Client: The target is ferredoxin from Actinomycetes: MSDTQWRLEVDRHLCISSGMCVGIAPDHFELEGDGSHATADVVDQDEAVVDAAESCPVEAIRVLSAASGDLVAPAD

The starting design is a 79-residue minibinder: PPFVRAHRRFARVVARRPGPLAAENARLMMEAADRMDARLDRLPGLSAELMRRSVAVEQVVLAGPISGSELRELYRFLQ

Co-folded model of the target and the binder:
């Protein structure tokens, strides 16, 4: 049931390769030569993913409900 | 600005770490975020410089808890 899953989007053009997402959520993100990307596009809910999105200094990471498309993070 | 909000969020992540330094590291980071906001209210042109320096601090803290004195030293740019 996809209501409990999240979809991860990373804007590689905004990413500054700070390493915060990989350090906070190493199972979900990795750095490549020109920025971060999600290792899987759809994931089971994990607080570490929200922490990573909200700790990104340029807000390059978006976490969305897989079912509704509503923005889960960053939410502040 | 987004990077100051992110600094505060990372401080909350740091506060959840085990060990005796977590709360002090988080408190100093929250104080630094307040100082960055205040600095940018008066000097908005410093945004890029403050972002670079705050990310450098975050990268050090990401590697593990550090003493309060070392963290204060990393924040000297806010004095």
């Amino acid at each position: 049931m996809s209501d409990t899953q999240w979809r991860l989007e990373v804007d590689r053009h905004l990413c500054i390769s700070s390493g915060m997402c990989v350090g906070i959520a190493p199972d979900h993100f990795e750095l490549e030569g020109d920025g971060s990307h999600a290792t899987a596009d759809v994931v089971d809910q994990d607080e570490a993913v929200v922490d990573a999105a909200e700790s990104c200094p340029v807000e390059a990471i978006r976490v969305l409900s897989a079912a509704s498309g509503d923005l889960v993070a960053p939410a502040d | 600005p987004p990077f100051v909000r992110a600094h505060r969020r990372f401080a909350r992540v740091v506060a959840r770490r085990p060990g005796p330094l977590a709360a002090e590291n988080a408190r100093l980071m929250m104080e630094a975020a307040d100082r960055m906001d205040a600095r940018l209210d008066r000097l908005p042109g410093l945004s890029a410089e403050l972002m670079r320096r705050s990310v450098a601090v975050e990268q050090v803290v990401l590697a593990g808890p550090i003493s309060g004195s070392e963290l204060r030293e990393l924040y000297r740019f806010l004095q």

Where does it sit?

Consultant: All structures and binding effects here are computed predictions, not experimental findings. Binder helices 1 and 3 cover the target's nonpolar Met20, Ile24 and Pro57, while arginines on helix 1 pair with its acidic Glu47, Asp51, Glu59 and Asp76. This design is our first reference, meaning the best so far, on which each variant is built.

Client: Does the variant with tyrosine in place of Arg5 and tryptophan in place of Glu58 outperform it?

Consultant: No, predicted performance is on par. Position 5 loses its salt bridge to target Glu59. Trp58 keeps target Met20 and adds Pro57, and binder Met51 gains target Pro57 and Val58. The extra packing may offset the lost charge pair.

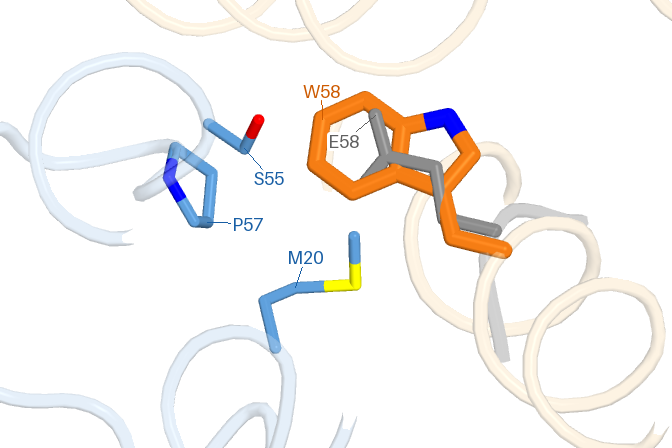
Tryptophan (orange) in place of Glu58 (gray), with target Met20, Ser55 and Pro57 (blue). These views use one predicted model apiece and draw its polar contacts as dashes; the text follows the consensus of the predictions, so the two can differ.

Client: Does methionine in place of Phe10 strengthen binding?

Consultant: No, predicted binding gets weaker. Both side chains reach from helix 1 to target Met20 and Ile24, but a flexible chain probably covers that nonpolar surface less well than a rigid ring.

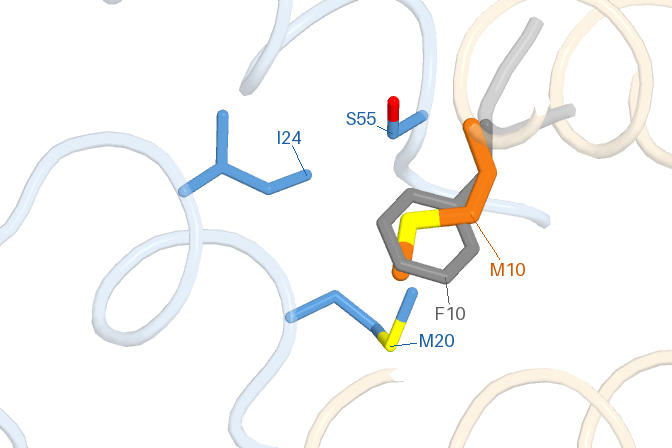
Methionine in place of Phe10, with target Met20, Ile24 and Ser55.

Client: Might a variant with valine in place of Phe10 and tyrosine in place of Leu62 bind more poorly?

Consultant: Yes, poorer binding is expected, and its placement is uncertain. Leu62, on helix 3, lies against target Gly23 and shares Met20 with binder Phe10. Shrinking one side chain while enlarging the other may spoil their joint fit.

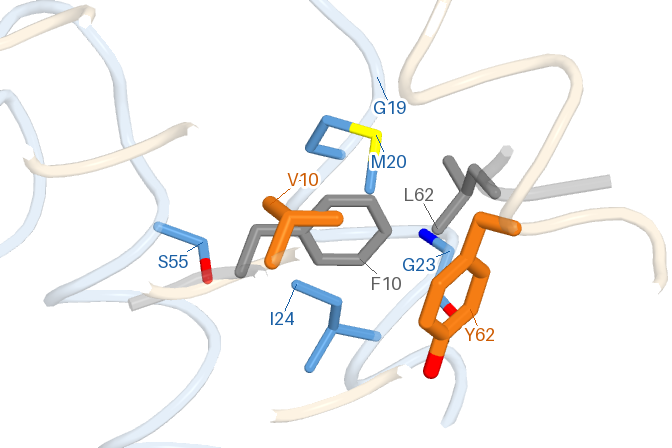
Valine in place of Phe10 and tyrosine in place of Leu62, with target Met20, Gly23 and Ile24.

Client: Is it correct that glutamate in place of Pro2, with glycine in place of Leu62, outperforms the reference?

Consultant: No, it is predicted to underperform badly, with no reliable binding arrangement. Pro2 rests on target Glu59, which could repel a glutamate, and glycine has no side chain to cover target Met20 and Gly23.

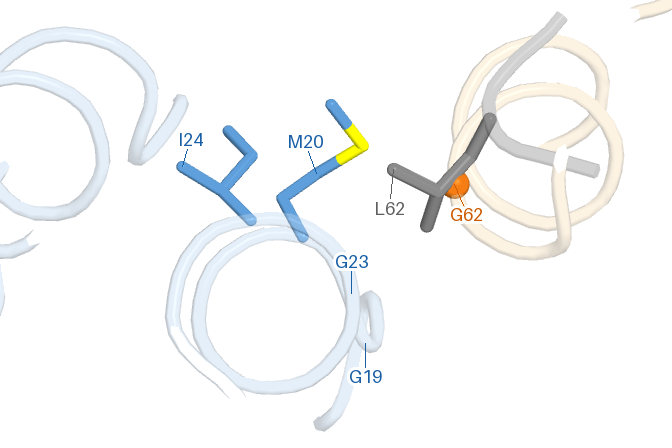
Glycine in place of Leu62, overlaid on the reference pose, with target Met20 and Gly23.

Client: Do lysine in place of Ala6 and serine in place of Phe10 strengthen binding?

Consultant: No, modelled binding gets much weaker, and the new contacts are unclear. Lysine may crowd the spot where Ala6 meets target Ser55, while small, polar serine is an unlikely substitute for the ring on target Met20 and Ile24.

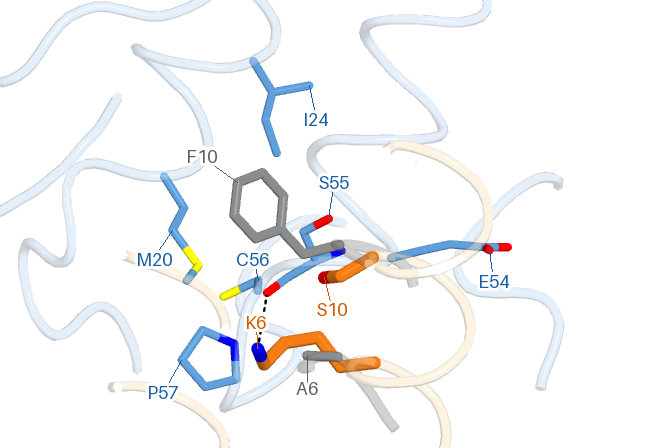
Lysine in place of Ala6 and serine in place of Phe10, with target Met20, Ile24 and Ser55.

Client: Might leucine in place of Ala6 and proline in place of Leu62 weaken binding?

Consultant: Yes, far poorer binding is expected, without a dependable pose. Proline lacks a backbone amide hydrogen and may distort helix 3 beside target Met20 and Gly23. Leucine could also be too bulky against target Ser55.

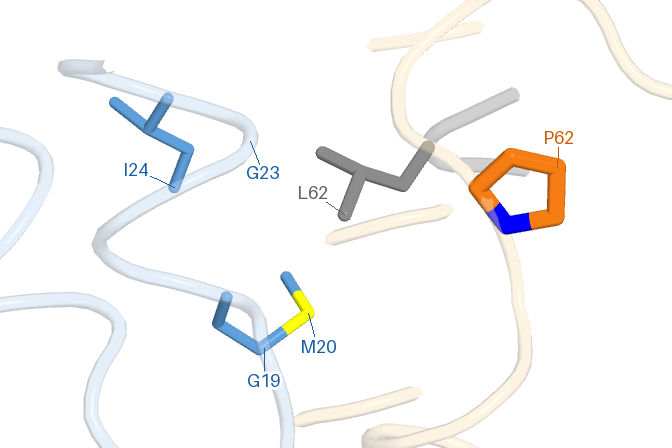
Proline in place of Leu62, overlaid on the reference pose, with target Met20 and Gly23.

Client: Does glutamine in place of Glu58, with alanine in place of Gln59, outperform the reference?

Consultant: No, computed performance is on par. Ala59 loses the hydrogen bond to the backbone of target Ser18, while Gln58 stays on target Met20 and gains one to the Ser55 backbone. These helix 3 changes may cancel out.

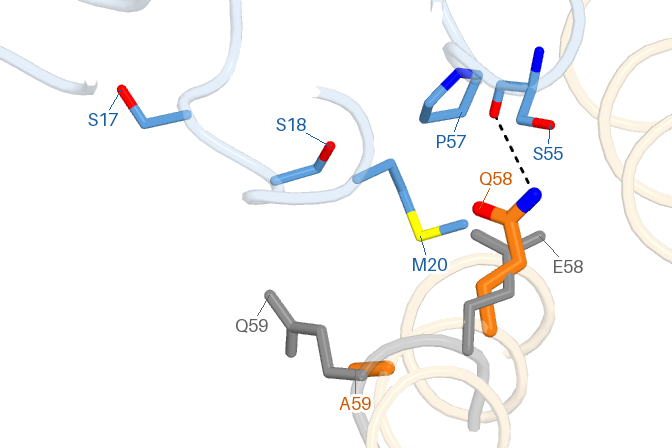
Glutamine in place of Glu58 and alanine in place of Gln59, with target Ser18, Met20 and Ser55.

Client: Does tyrosine in place of Val13 strengthen binding?

Consultant: No, predicted binding stays about the same. This helix 1 position keeps target Asp51 and now reaches Ile24, and binder Arg9 gains a hydrogen bond to the backbone of target Glu54. The added contacts bring no evident benefit.

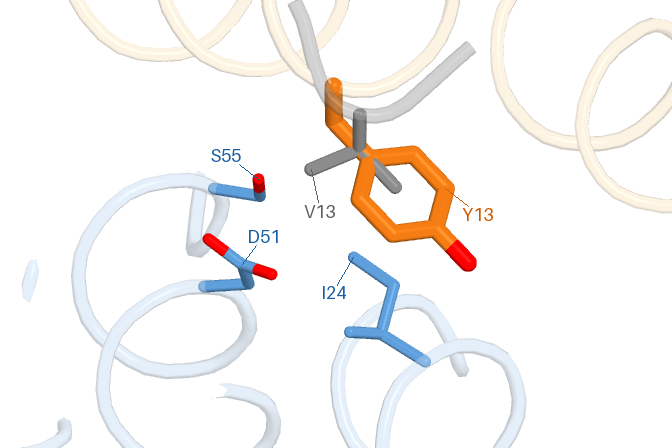
Tyrosine in place of Val13, with target Ile24, Asp51 and Ser55.

Client: Might lysine in place of Arg9 and glutamine in place of Leu62 give poorer binding?

Consultant: Yes, much poorer binding is expected, and the binder cannot be placed reliably. Arg9, on helix 1, touches target Glu54 and pairs with Asp76. Lysine preserves its charge, so the likelier cause is glutamine's polar amide against target Met20 and Gly23. The starting design remains the reference.

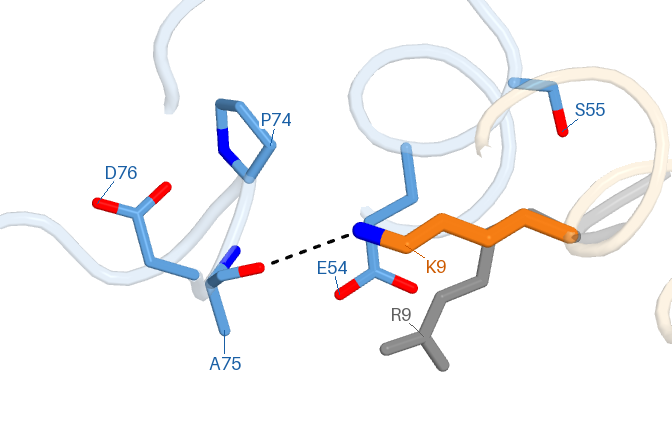
Lysine in place of Arg9, with target Glu54, Ala75 and Asp76.

Client: Is it correct that lysine in place of Arg9, with isoleucine in place of Val13, outperforms the reference?

Consultant: Correct, it is predicted to, and it becomes the new reference. Lys9 trades target Asp76 for packing and salt bridges with Asp51 and Glu54. Ile13 stays on target Asp51, and binder Met51 gains target Ile16. Better charge pairing along that acidic helix is plausible, though either substitution could contribute.

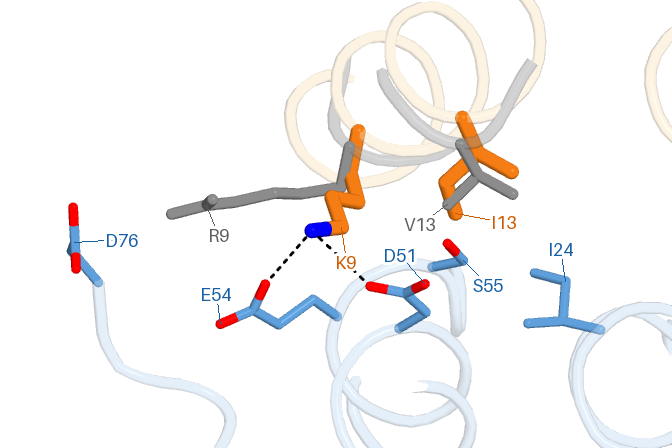
Lysine in place of Arg9 and isoleucine in place of Val13, with target Asp51, Glu54 and Asp76.

Client: Does glycine in place of Leu62, by itself, strengthen binding?

Consultant: No, predicted binding gets far weaker, and no trustworthy pose emerges. Here position 62 alone is responsible, probably because glycine uncovers target Met20 and Gly23 and may loosen helix 3.

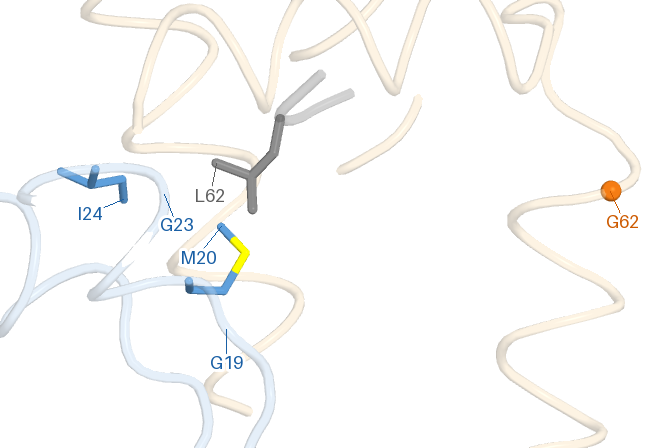
Glycine in place of Leu62, overlaid on the reference pose, with target Met20, Gly23 and Ile24.

Client: Might arginine in place of Lys9 and histidine in place of Pro18 weaken binding?

Consultant: Yes, poorer binding is expected. Arg9 touches target Glu54 and bonds to its backbone, but its salt bridge goes to Glu59 instead of Asp51 and Glu54. Binder Leu62 shifts from target Met20 to Ile24, and binder Met51 gains target Pro57. Loop position 18 makes no lasting contact either way, which suggests lysine matters, although losing proline could alter the loop.

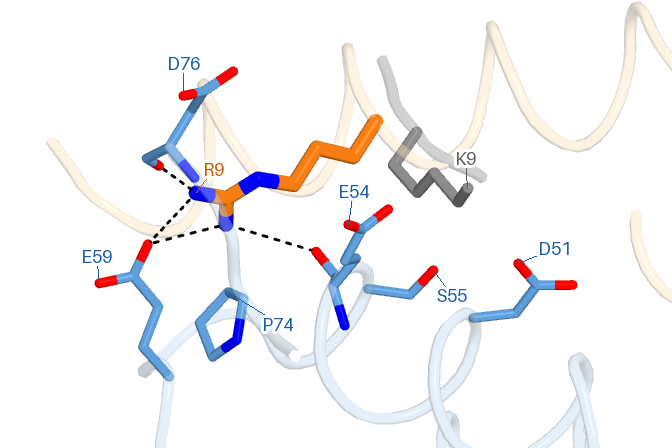
Arginine in place of Lys9, with target Asp51, Glu54 and Glu59.

Client: Does alanine in place of Val60, with valine in place of Leu62, outperform the reference?

Consultant: Yes, it does in the predictions, and both substitutions carry forward. Val62 keeps target Met20 and Gly23, while position 60 stays off the interface. Binder Lys9 gains a hydrogen bond to the backbone of target Ala75, and binder Phe10 reaches target Ser55. A shorter nonpolar side chain may let the binder settle closer, but Ala60 could help indirectly.

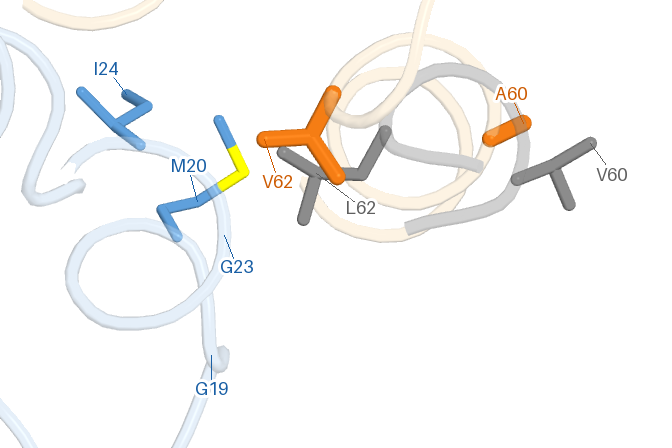
Alanine in place of Val60 and valine in place of Leu62, with target Met20 and Gly23.

Client: Do isoleucine in place of Phe3 and aspartate in place of Phe10 strengthen binding?

Consultant: No, computed binding gets much weaker, leaving the pose in doubt. Burying aspartate's charge against target Met20 and Ile24 is probably costly. Isoleucine may also disturb Phe3's packing and backbone hydrogen bond with target Pro57.

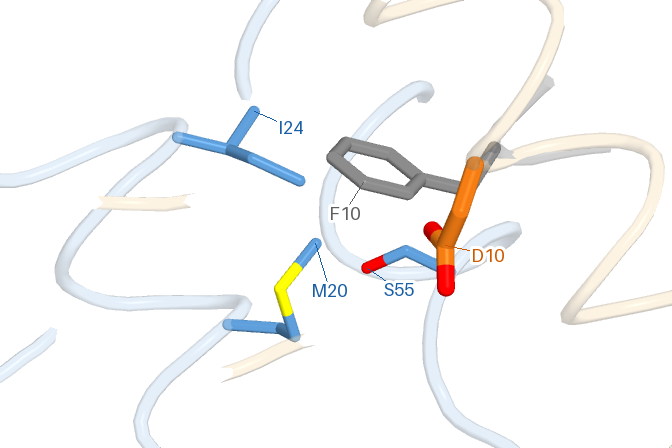
Aspartate in place of Phe10, with target Met20, Ile24 and Ser55.

Client: Might the variant with threonine in place of Ala6 bind more poorly?

Consultant: No, it is expected to bind better, and it becomes the reference. Alanine touches only target Ser55, whereas threonine also reaches Cys56, Pro57 and Glu59, apparently filling spare room beside that loop. Binder Val62 gains target Ile24, while binder Val55 loses target Ser18.

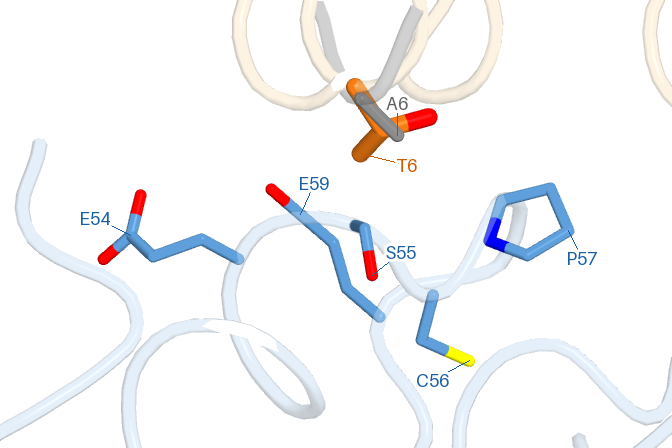
Threonine in place of Ala6, with target Ser55, Cys56, Pro57 and Glu59.

Client: Is it correct that histidine in place of Phe3, with methionine in place of Val62, outperforms the reference?

Consultant: No, it is predicted to underperform. His3 keeps the packing and backbone hydrogen bond with target Pro57, and Met62 keeps target Met20, Gly23 and Ile24. The contacts do not explain the decline.

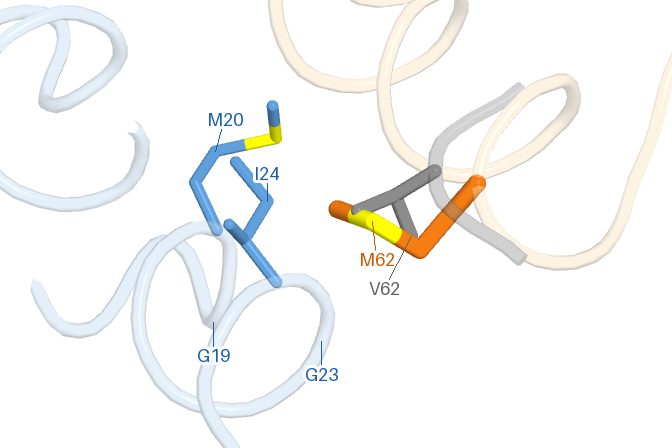
Methionine in place of Val62, with target Met20, Gly23 and Ile24.

Client: Does tyrosine in place of both Pro2 and Val62 strengthen binding?

Consultant: No, modelled binding gets far weaker, with no convincing fit. A large ring may not fit where valine meets target Met20, Gly23 and Ile24, though replacing the proline against target Glu59 could also hurt.

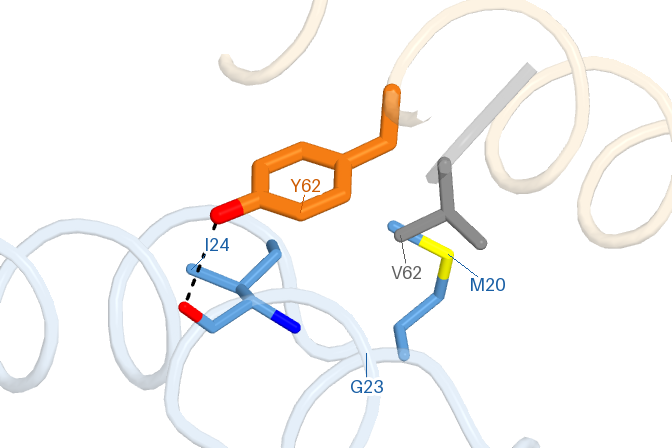
Tyrosine in place of Val62, with target Met20, Gly23 and Ile24.

Client: Might phenylalanine in place of Ile13 and alanine in place of Gln59 give poorer binding?

Consultant: Yes, far poorer binding is expected. Phe13 keeps target Asp51 and adds Ile24, which binder Val62 loses. Ala59 gives up the hydrogen bond to target Ser18 and only grazes Met20. Earlier variants tolerate a ring at 13, or Ala59 alongside Gln58, so the cost may depend on the surrounding residues.

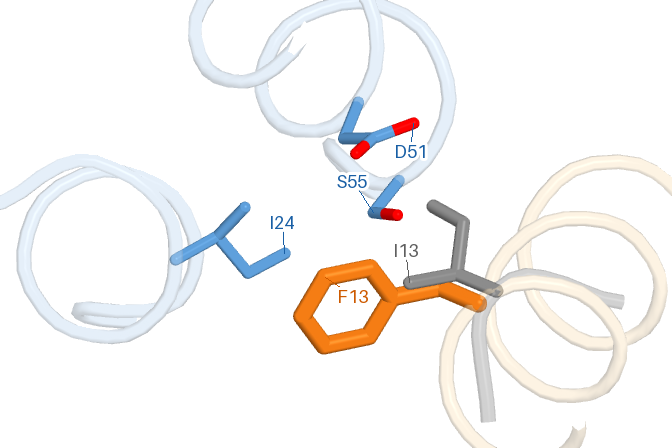
Phenylalanine in place of Ile13, with target Ile24, Asp51 and Ser55.

Client: Which design is best overall?

Consultant: The one carrying Thr6, Lys9, Ile13, Ala60 and Val62. It is predicted to bind far better than the start, with a confidently modelled interface: PPFVRTHRKFARIVARRPGPLAAENARLMMEAADRMDARLDRLPGLSAELMRRSVAVEQAVVAGPISGSELRELYRFLQ

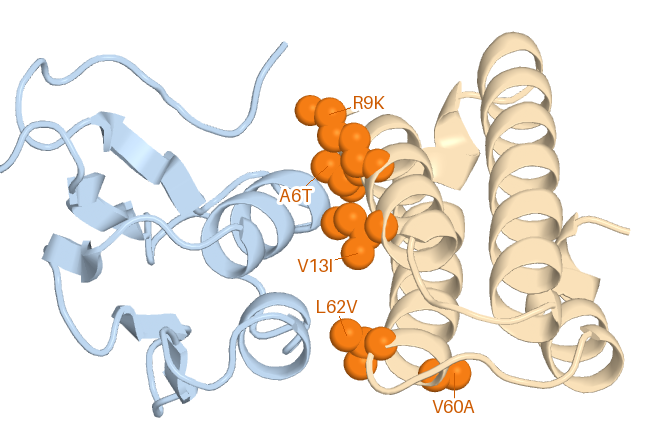
The final complex, with the target pale blue, the binder pale orange and the substituted side chains as orange spheres.

Client: What does this target want from a binder?

Consultant: The predictions favor nonpolar cover for target Met20, Gly23 and Ile24, from phenylalanine at binder position 10 and a compact aliphatic residue such as valine at 62. They favor threonine at 6 against the target's Pro57 loop, and lysine at 9 together with isoleucine at 13 along its acidic helix. The best design also keeps binder Phe3 on target Pro57, binder Gln59 bonded to target Ser18, and salt bridges from binder Arg5 and Arg16.

The clearest things to avoid are glycine at 62 and giving up the ring at 10. On evidence from paired substitutions only, the predictions also disfavor proline, polar or larger residues at 62, and long side chains at 6.